# Fitting an antibody to a cold-shock domain

The target was a cold-shock DNA-binding domain protein, from a family of small beta-barrels that bind nucleic acids. Its site spanned several strands and their loops, mixing aromatic and aliphatic side chains with charged ones. The binder was an antibody Fv with a heavy chain (HC) and a light chain (LC).

Target sequence: MFKNTVLKMGRVKWYDQAEGYGVISPVDGSDEIYVSRRAIANTKNKSLNEGQNVEFSIYRSSHGLSAADVIAF

Starting design: VH: EVQLVQSGAEVKKPGSSVKVSCKASGYTFSSHRMSWVRQAPGQGLEWMGEILPFYDITYYAQKFQGRVTITADESTSTAYMELSSLRSEDTAVYYCARFDISEMSFDYWGQGTLVTVSS VL: NFMLTQPHSVSESPGKTVTISCTRSSGSFSRLGVQWYQQRPGSAPTTVIYRGNKRPSGVPDRFSGSIDSSSNSASLTISGLKTEDEADYYCQSLDFSVYRHVFGGGTKLTVL

Predicted structure:
């Protein structure tokens, strides 16, 4: 298991509220990345909207590559 | 336009290895994941593994763990799949396919490379 | 780990409607987690449905996708069937539990 503690910036490409997951486009041009409701650190709403700017870290595991500690602005 | 062009057909003996290339063009190579999917004659599609070139991270199907190596060369925008210890049941068409995580789909496929394993 | 099961073959006459099923063996389908590919003989697959029910540019609207959560199955429906639709069709989902792509066994569609 691997968590990259370097923070990245991105923009929410889409997020489906009912399914509880979506995709972030990193500003550095790296591969688009999966985000789940559980990864959203703004605990009150646990939701994202298309076009929101986000700060996040990379989480690598046997489950794949995903965003972690996601904070929307 | 996005294109994936694979190396030509190969005939191999049992016990040897094969390395298939997939040259990508029409997009930024590291912006997407690349999978390898094979199809034995008259059979279905079988996923083998996937590389994330930006991170140099690779995931393999359990069935092929230890026999398959997937790599990428960003400077030539080329992905590679090497399968070792070949047997007759490895006879198949091998495809590279670009995975778009946003669409959750394989949006572009190479033309396929026939690998025939015969004694 | 789950498997995706499809009927081996289906057939129907031009102009009619056919439905191809894809049943997931364990766990629930996400309604956005199913893709469908068409493969004509001698060609690579092409996407006809992604994220459950979306069509790529150029795919006619007579192709549609749906999920039935009660039977844990996805369906590809092709209405107004044409002879050019004769192909093999595969469903696919990404398995996040062990990060792998799962394909169904494929369905041969014959248009008679």
């Amino acid at each position: 298991m691997f968590k990259n503690t370097v923070l990245k910036m991105g923009r929410v490409k889409w997020y489906d509220q009912a399914e509880g997951y979506g995709v972030i486009s990193p500003v550095d041009g790296s591969d688009e990345i999966y985000v789940s409701r559980r990864a959203i650190a703004n605990t009150k709403n646990k939701s994202l909207n298309e076009g929101q700017n986000v700060e996040f870290s990379i989480y690598r595991s046997s489950h794949g590559l995903s965003a972690a500690d996601v904070i929307a602005f | 336009e996005v294109q994936l062009v694979q190396s030509g057909a190969e005939v191999k003996k049992p016990g040897s290895s094969v390395k298939v290339s997939c040259k990508a063009s029409g997009y930024t190579f590291s912006s997407h994941r690349m999978s390898w999917v094979r199809q034995a004659p008259g059979q279905g599609l079988e996923w083998m593994g996937e590389i994330l070139p930006f991170y140099d991270i690779t995931y393999y199907a359990q069935k092929f763990q230890g026999r398959v190596t997937i790599t990428a060369d960003e400077s030539t925008s080329t992905a590679y799949m090497e399968l070792s210890s070949l047997r007759s049941e490895d006879t198949a068409v091998y495809y590279c396919a670009r995975f778009d995580i946003s669409e959750m789909s394989f949006d572009y496929w190479g033309q396929g490379t026939l690998v025939t394993v015969s004694s | 780990n789950f498997m995706l099961t499809q009927p081996h073959s289906v057939s129907e006459s031009p102009g009619k409607t056919v439905t191809i099923s894809c049943t997931r063996s364990s766990g629930s389908f996400s309604r956005l987690g199913v893709q469908w590919y068409q493969q004509r003989p001698g060609s690579a697959p092409t996407t006809v449905i992604y994220r459950g029910n979306k069509r790529p540019s150029g795919v006619p609207d007579r192709f549609s996708g749906s999920i039935d959560s009660s039977s844990n199955s996805a369906s590809l429906t092709i209405s107004g069937l044409k002879t050019e639709d004769e192909a093999d069709y595969y469903c696919q989902s990404l398995d996040f539990s062990v990060y792998r792509h799962v394909f169904g066994g494929g369905t041969k569609l014959t248009v008679l």

Each change was judged by how a predictive model rated the interface, so all structures and outcomes were computed, not measured.

Every mutant was built on, and compared with, the best design so far, called the template. Binder residues carry HC or LC, and unprefixed residues belong to the target. Numbering runs sequentially along each chain rather than following an antibody scheme.

## 1. LC S97I/Y99D

In CDR-L3, LC S97 hydrogen-bonded through its backbone to H63, while LC Y99 rested against H63 and G64. Predicted binding was greatly reduced, and no reliable pose emerged. Trading a ring for a charge may have undermined the packing, though either replacement could have been responsible.

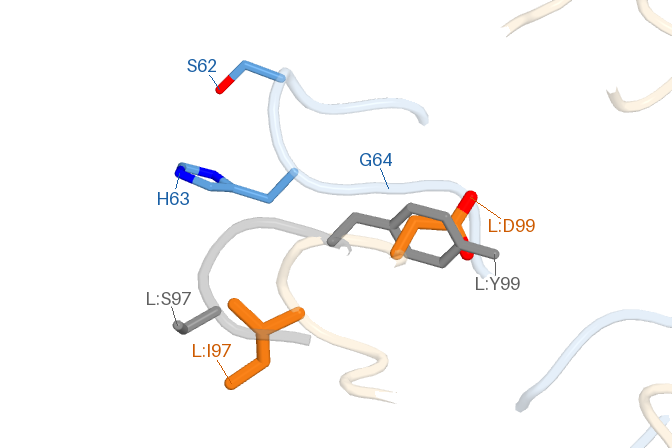
LC S97I/Y99D near S62, H63 and G64, with old side chains gray, new ones orange and target residues blue. Here and below, any dashes link polar atoms that lie close in one sampled model; the description keeps to bonds found in a majority of the models.

## 2. HC Y59K

HC Y59, in CDR-H2, lay against G64 and hydrogen-bonded to the S61 backbone. The mutant was predicted to bind far more weakly and could not be placed with confidence. Flexible lysine was probably a poor substitute for a flat ring bearing a hydroxyl.

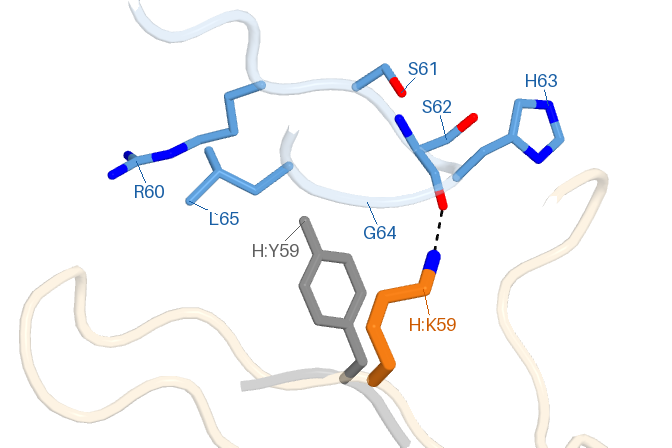
HC Y59K beside the target stretch from R60 to L65.

## 3. LC Y99F

This replacement removed only the hydroxyl from the ring touching H63 and G64. It was predicted to be very harmful, leaving the pose uncertain. The hydroxyl had no identified bonding partner, so the contacts did not explain the loss.

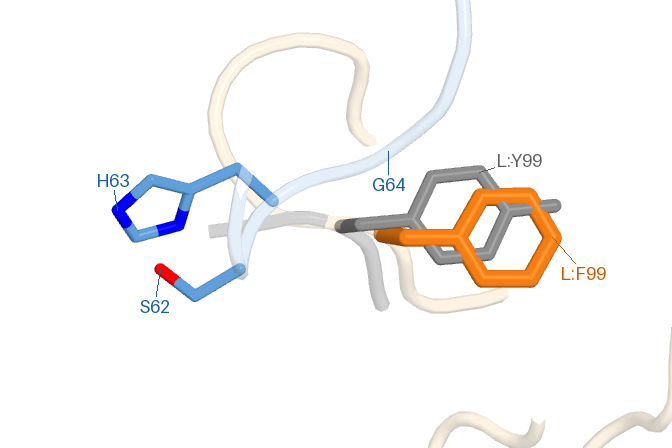
LC Y99F with S62, H63 and G64.

## 4. HC S102F

In CDR-H3, HC S102 touched and hydrogen-bonded to K13, and its backbone bonded to W14. The modelled interface deteriorated sharply, with no dependable pose. Phenylalanine may have been too bulky for such a close backbone approach.

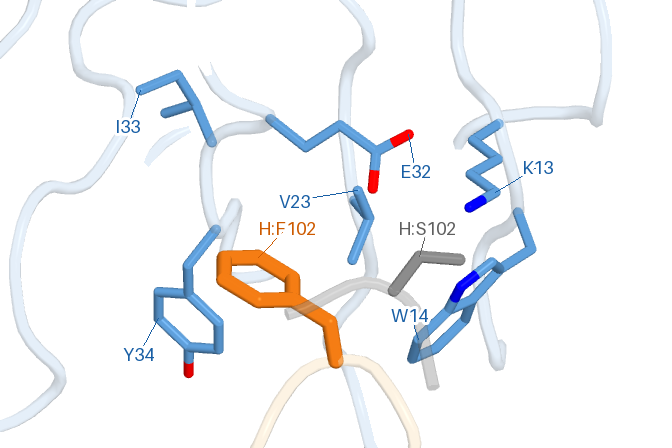
HC S102F among K13, W14, E32 and Y34.

## 5. HC F99Y/LC L32I

HC F99, in CDR-H3, had no consistent target contact, whereas LC L32, in CDR-L1, sat against W14, D16, E19 and Y21. Predicted binding improved, and both replacements entered the template.

HC Y99 now hydrogen-bonded to Y34, while LC I32 kept the same neighbors. HC I101 added packing against V23 and Y34, and the HC S102 backbone bonded to E32. The new hydroxyl plausibly anchored CDR-H3, but neither replacement was tested alone.

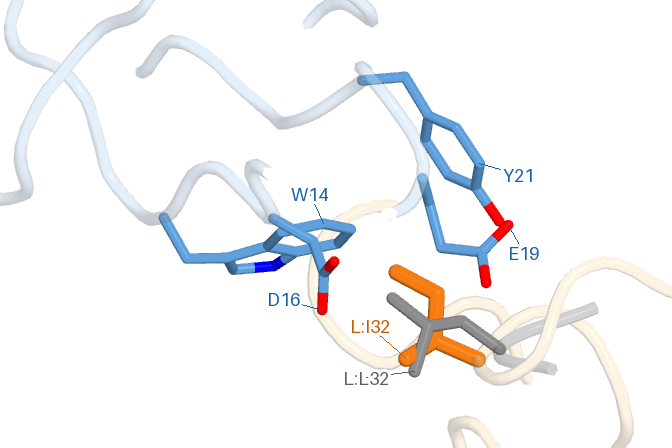
LC L32I with W14, D16, E19 and Y21.

## 6. HC L52K

HC L52, in CDR-H2, made a hydrophobic contact with L65. Lysine was predicted to impair binding severely, and no convincing complex formed in the model. Burying a charge against leucine was the likely cost.

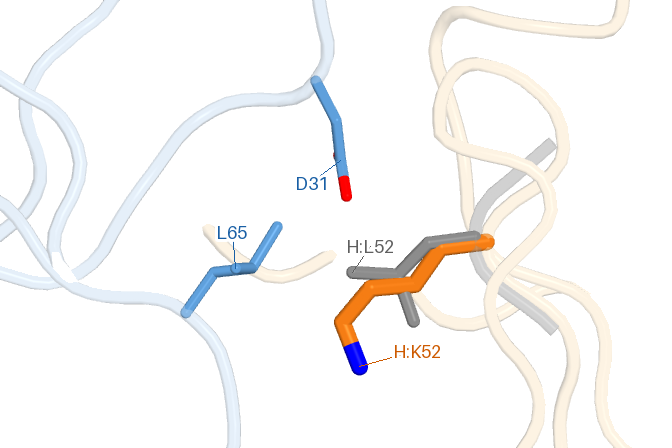
HC L52K near D31 and L65.

## 7. HC Y55R

In the template, HC Y55 of CDR-H2 also leaned on L65. This mutant was predicted to bind more weakly. The pose shifted, with arginine touching L7 and bonding to the D69 backbone. The salt bridge from HC R33 to D31 disappeared, as did packing of HC L52 against L65 and HC F54 against S30. The ring had probably helped hold the loop in register.

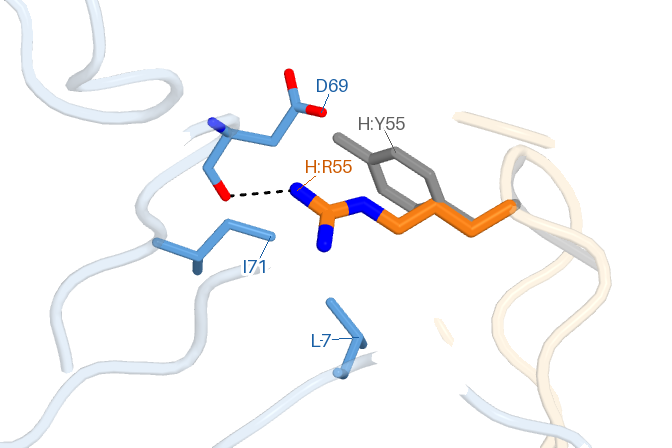
HC Y55R near L7, D69 and I71, with the old binder laid onto the new pose.

## 8. HC L52I

The leucine facing L65 was exchanged for its isomer. Predicted binding was greatly improved, and this mutant became the template. Isoleucine retained the contact, HC I57 also reached L65, and HC Y59 gained a hydrogen bond to the G64 backbone. Branching nearer the backbone may have seated CDR-H2 better while keeping the patch nonpolar.

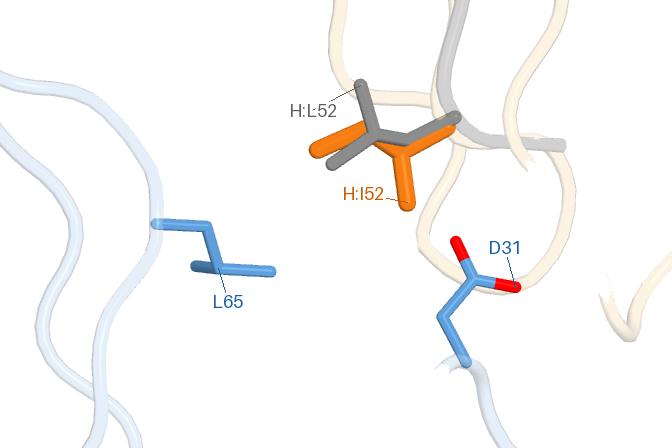
HC L52I near D31 and L65.

## 9. HC I101V

HC I101, in CDR-H3, nestled against V23, E32 and Y34. With valine, one carbon smaller, the design was predicted to bind more tightly, and the replacement was carried forward. Valine kept those neighbors and added I33, although HC S102 lost its hydrogen bond to K13. The shorter side chain probably fitted the surface more closely.

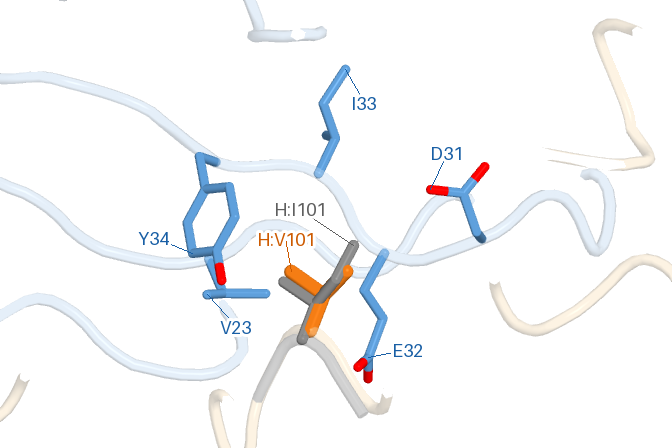
HC I101V with V23, E32, I33 and Y34.

## 10. LC I32M/R51F

LC I32 touched W14, D16, E19 and Y21, and LC R51, in CDR-L2, also lay against W14. The pair was predicted to be harmful. Both new residues kept those partners, but LC S30 lost its hydrogen bond to E19, and LC R31 stopped packing there. A disturbed CDR-L1 may have outweighed a new bond from HC Y59 to the L65 backbone.

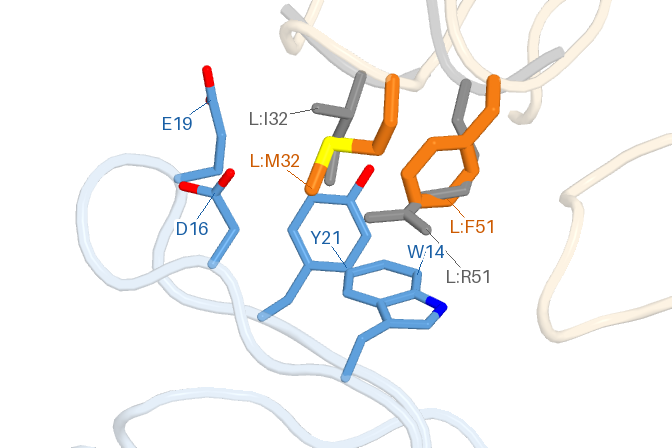
LC I32M/R51F around W14, D16, E19 and Y21.

## 11. LC Y99L

Besides covering H63 and G64, LC Y99 now shared a backbone-to-backbone hydrogen bond with S62. Predicted binding was reduced. Leucine preserved the packing but not that bond, and LC F96 and LC S97 lost their backbone bonds to H63. With phenylalanine also disfavored, the position seemed to need more than hydrophobic bulk.

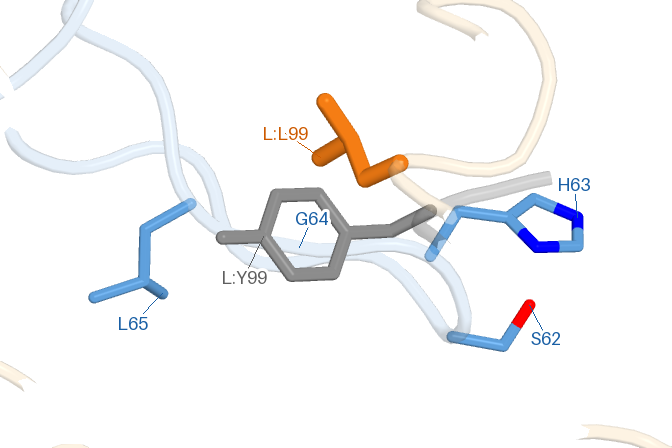
LC Y99L beside S62, H63, G64 and L65.

## 12. HC V101L/LC I32L

HC V101 contacted V23, E32, I33 and Y34, while LC I32, here returned to leucine, met W14, D16, E19 and Y21. The modelled interface deteriorated markedly. The contacts were unchanged and offered no explanation. Both replacements removed beta-branching, which may have mattered for loop shape at either position.

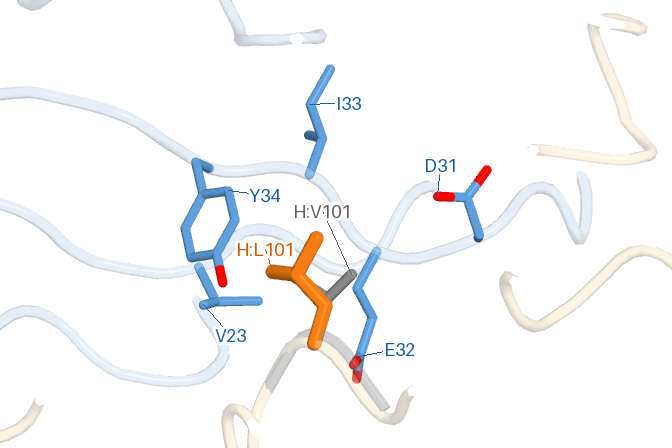
HC V101L with V23, E32, I33 and Y34.

## 13. LC S30D/F96I

LC S30, in CDR-L1, hydrogen-bonded to E19 and Y21. In CDR-L3, LC F96 pressed against Y34 and bonded through its backbone to H63. The mutant was predicted to bind much more weakly.

Aspartate kept the Y21 bond but put a negative charge beside E19, while isoleucine lost Y34 and only grazed H63. Repulsion and lost aromatic packing could both have contributed.

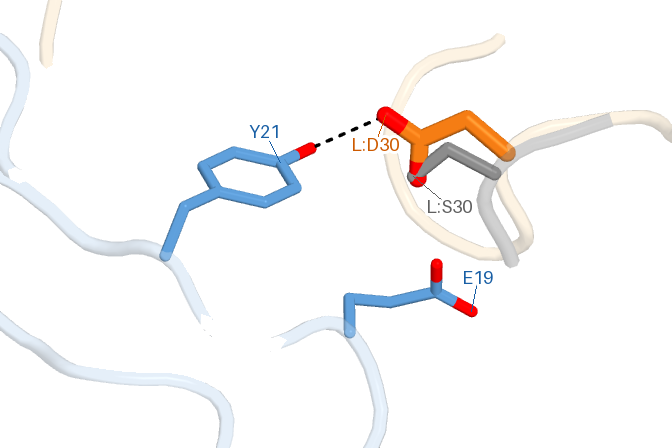
LC S30D next to E19 and Y21.

## 14. HC Y59L

HC Y59 rested on G64 and bonded to the backbones of S61 and G64. Leucine was predicted to impair binding. It still touched G64 but made neither bond, and CDR-L3 lost backbone bonds to S62 and H63. Tyrosine's reach and hydroxyl likely steadied this target loop for both chains.

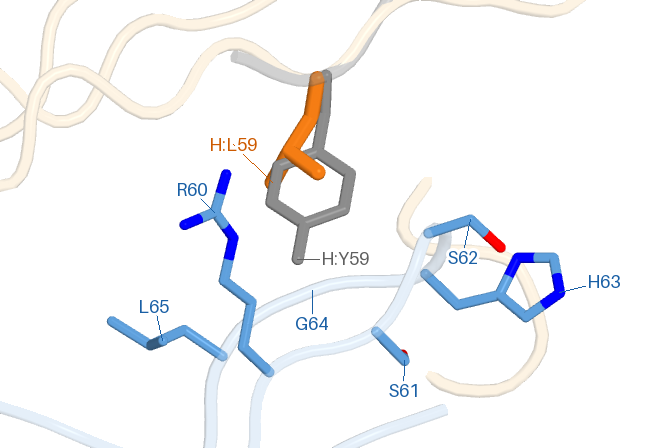
HC Y59L beside the target stretch from R60 to L65.

## 15. HC S31G/S102R

HC S31, in CDR-H1, only brushed the target loop from G29 to E32, whereas HC S102 hydrogen-bonded to W14 and E32. Predicted binding was strongly reduced. Glycine remained peripheral, and arginine kept the W14 bond but lost E32 and sat against positively charged K13. HC Y59 also lost its hydrogen bonds. Crowding and repulsion were plausible causes, although glycine's flexibility could not be excluded.

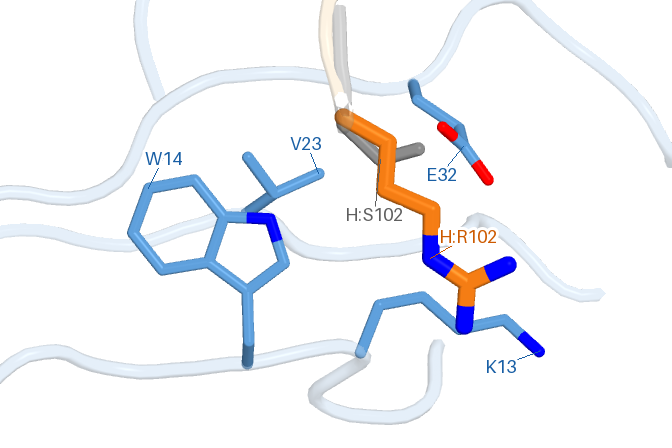
HC S102R among K13, W14, V23 and E32.

## 16. HC I57Y

HC I57, in CDR-H2, lay against R60. The replacement was predicted to be harmful. The new tyrosine touched G64 and L65 and bonded to the S61 backbone, but HC Y59 lost its bonds to S61 and G64, bonding to L65 instead, and HC Y55 left S30. The larger ring apparently competed with its neighbors.

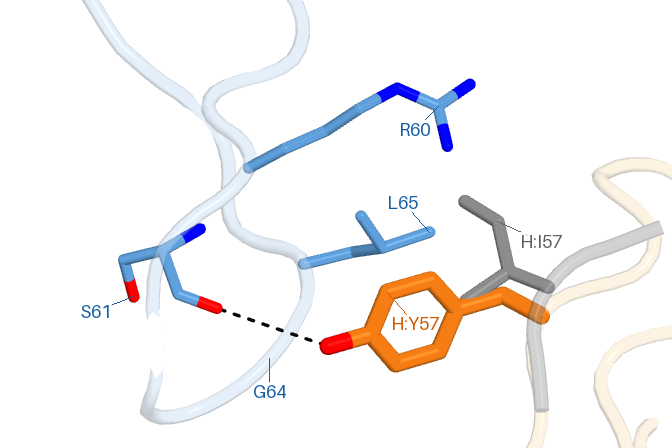
HC I57Y near R60, S61, G64 and L65.

## What this target wants from a binder

The best design was mutant 9, combining HC L52I/F99Y/I101V with LC L32I. It had a confidently modelled interface and was predicted to bind far more tightly than the start.

Final design: VH: EVQLVQSGAEVKKPGSSVKVSCKASGYTFSSHRMSWVRQAPGQGLEWMGEIIPFYDITYYAQKFQGRVTITADESTSTAYMELSSLRSEDTAVYYCARYDVSEMSFDYWGQGTLVTVSS VL: NFMLTQPHSVSESPGKTVTISCTRSSGSFSRIGVQWYQQRPGSAPTTVIYRGNKRPSGVPDRFSGSIDSSSNSASLTISGLKTEDEADYYCQSLDFSVYRHVFGGGTKLTVL

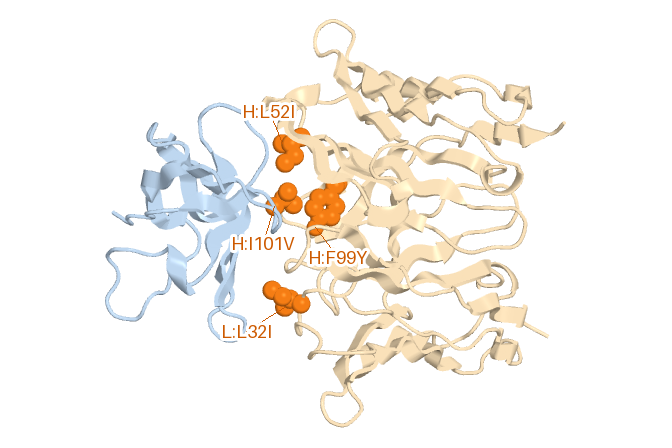
The final complex, with the target pale blue, the binder pale orange and side chains that differ from the start as orange spheres.

Over the strands, the predictions favored compact CDR-H3 residues: valine at HC 101 against V23 and Y34, and serine at HC 102 beside W14 and E32. The preferred design surrounded Y34 with a hydroxyl from HC Y99 and a ring from LC F96, while HC M104 and LC I32 covered W14 and Y21.

Along the target loop from S61 to L65, they favored isoleucines at HC 52 and HC 57 and tyrosines at HC 55, HC 59 and LC 99. Acidic patches had complementary partners, with HC R33 meeting D31, LC R31 meeting D16 and E19, and neutral LC S30 bonding to E19.

The predictions argued against charges facing L65, like charges beside K13 or E19, bulk at HC 102, and new contacts gained at the expense of a neighbor's hydrogen bonds.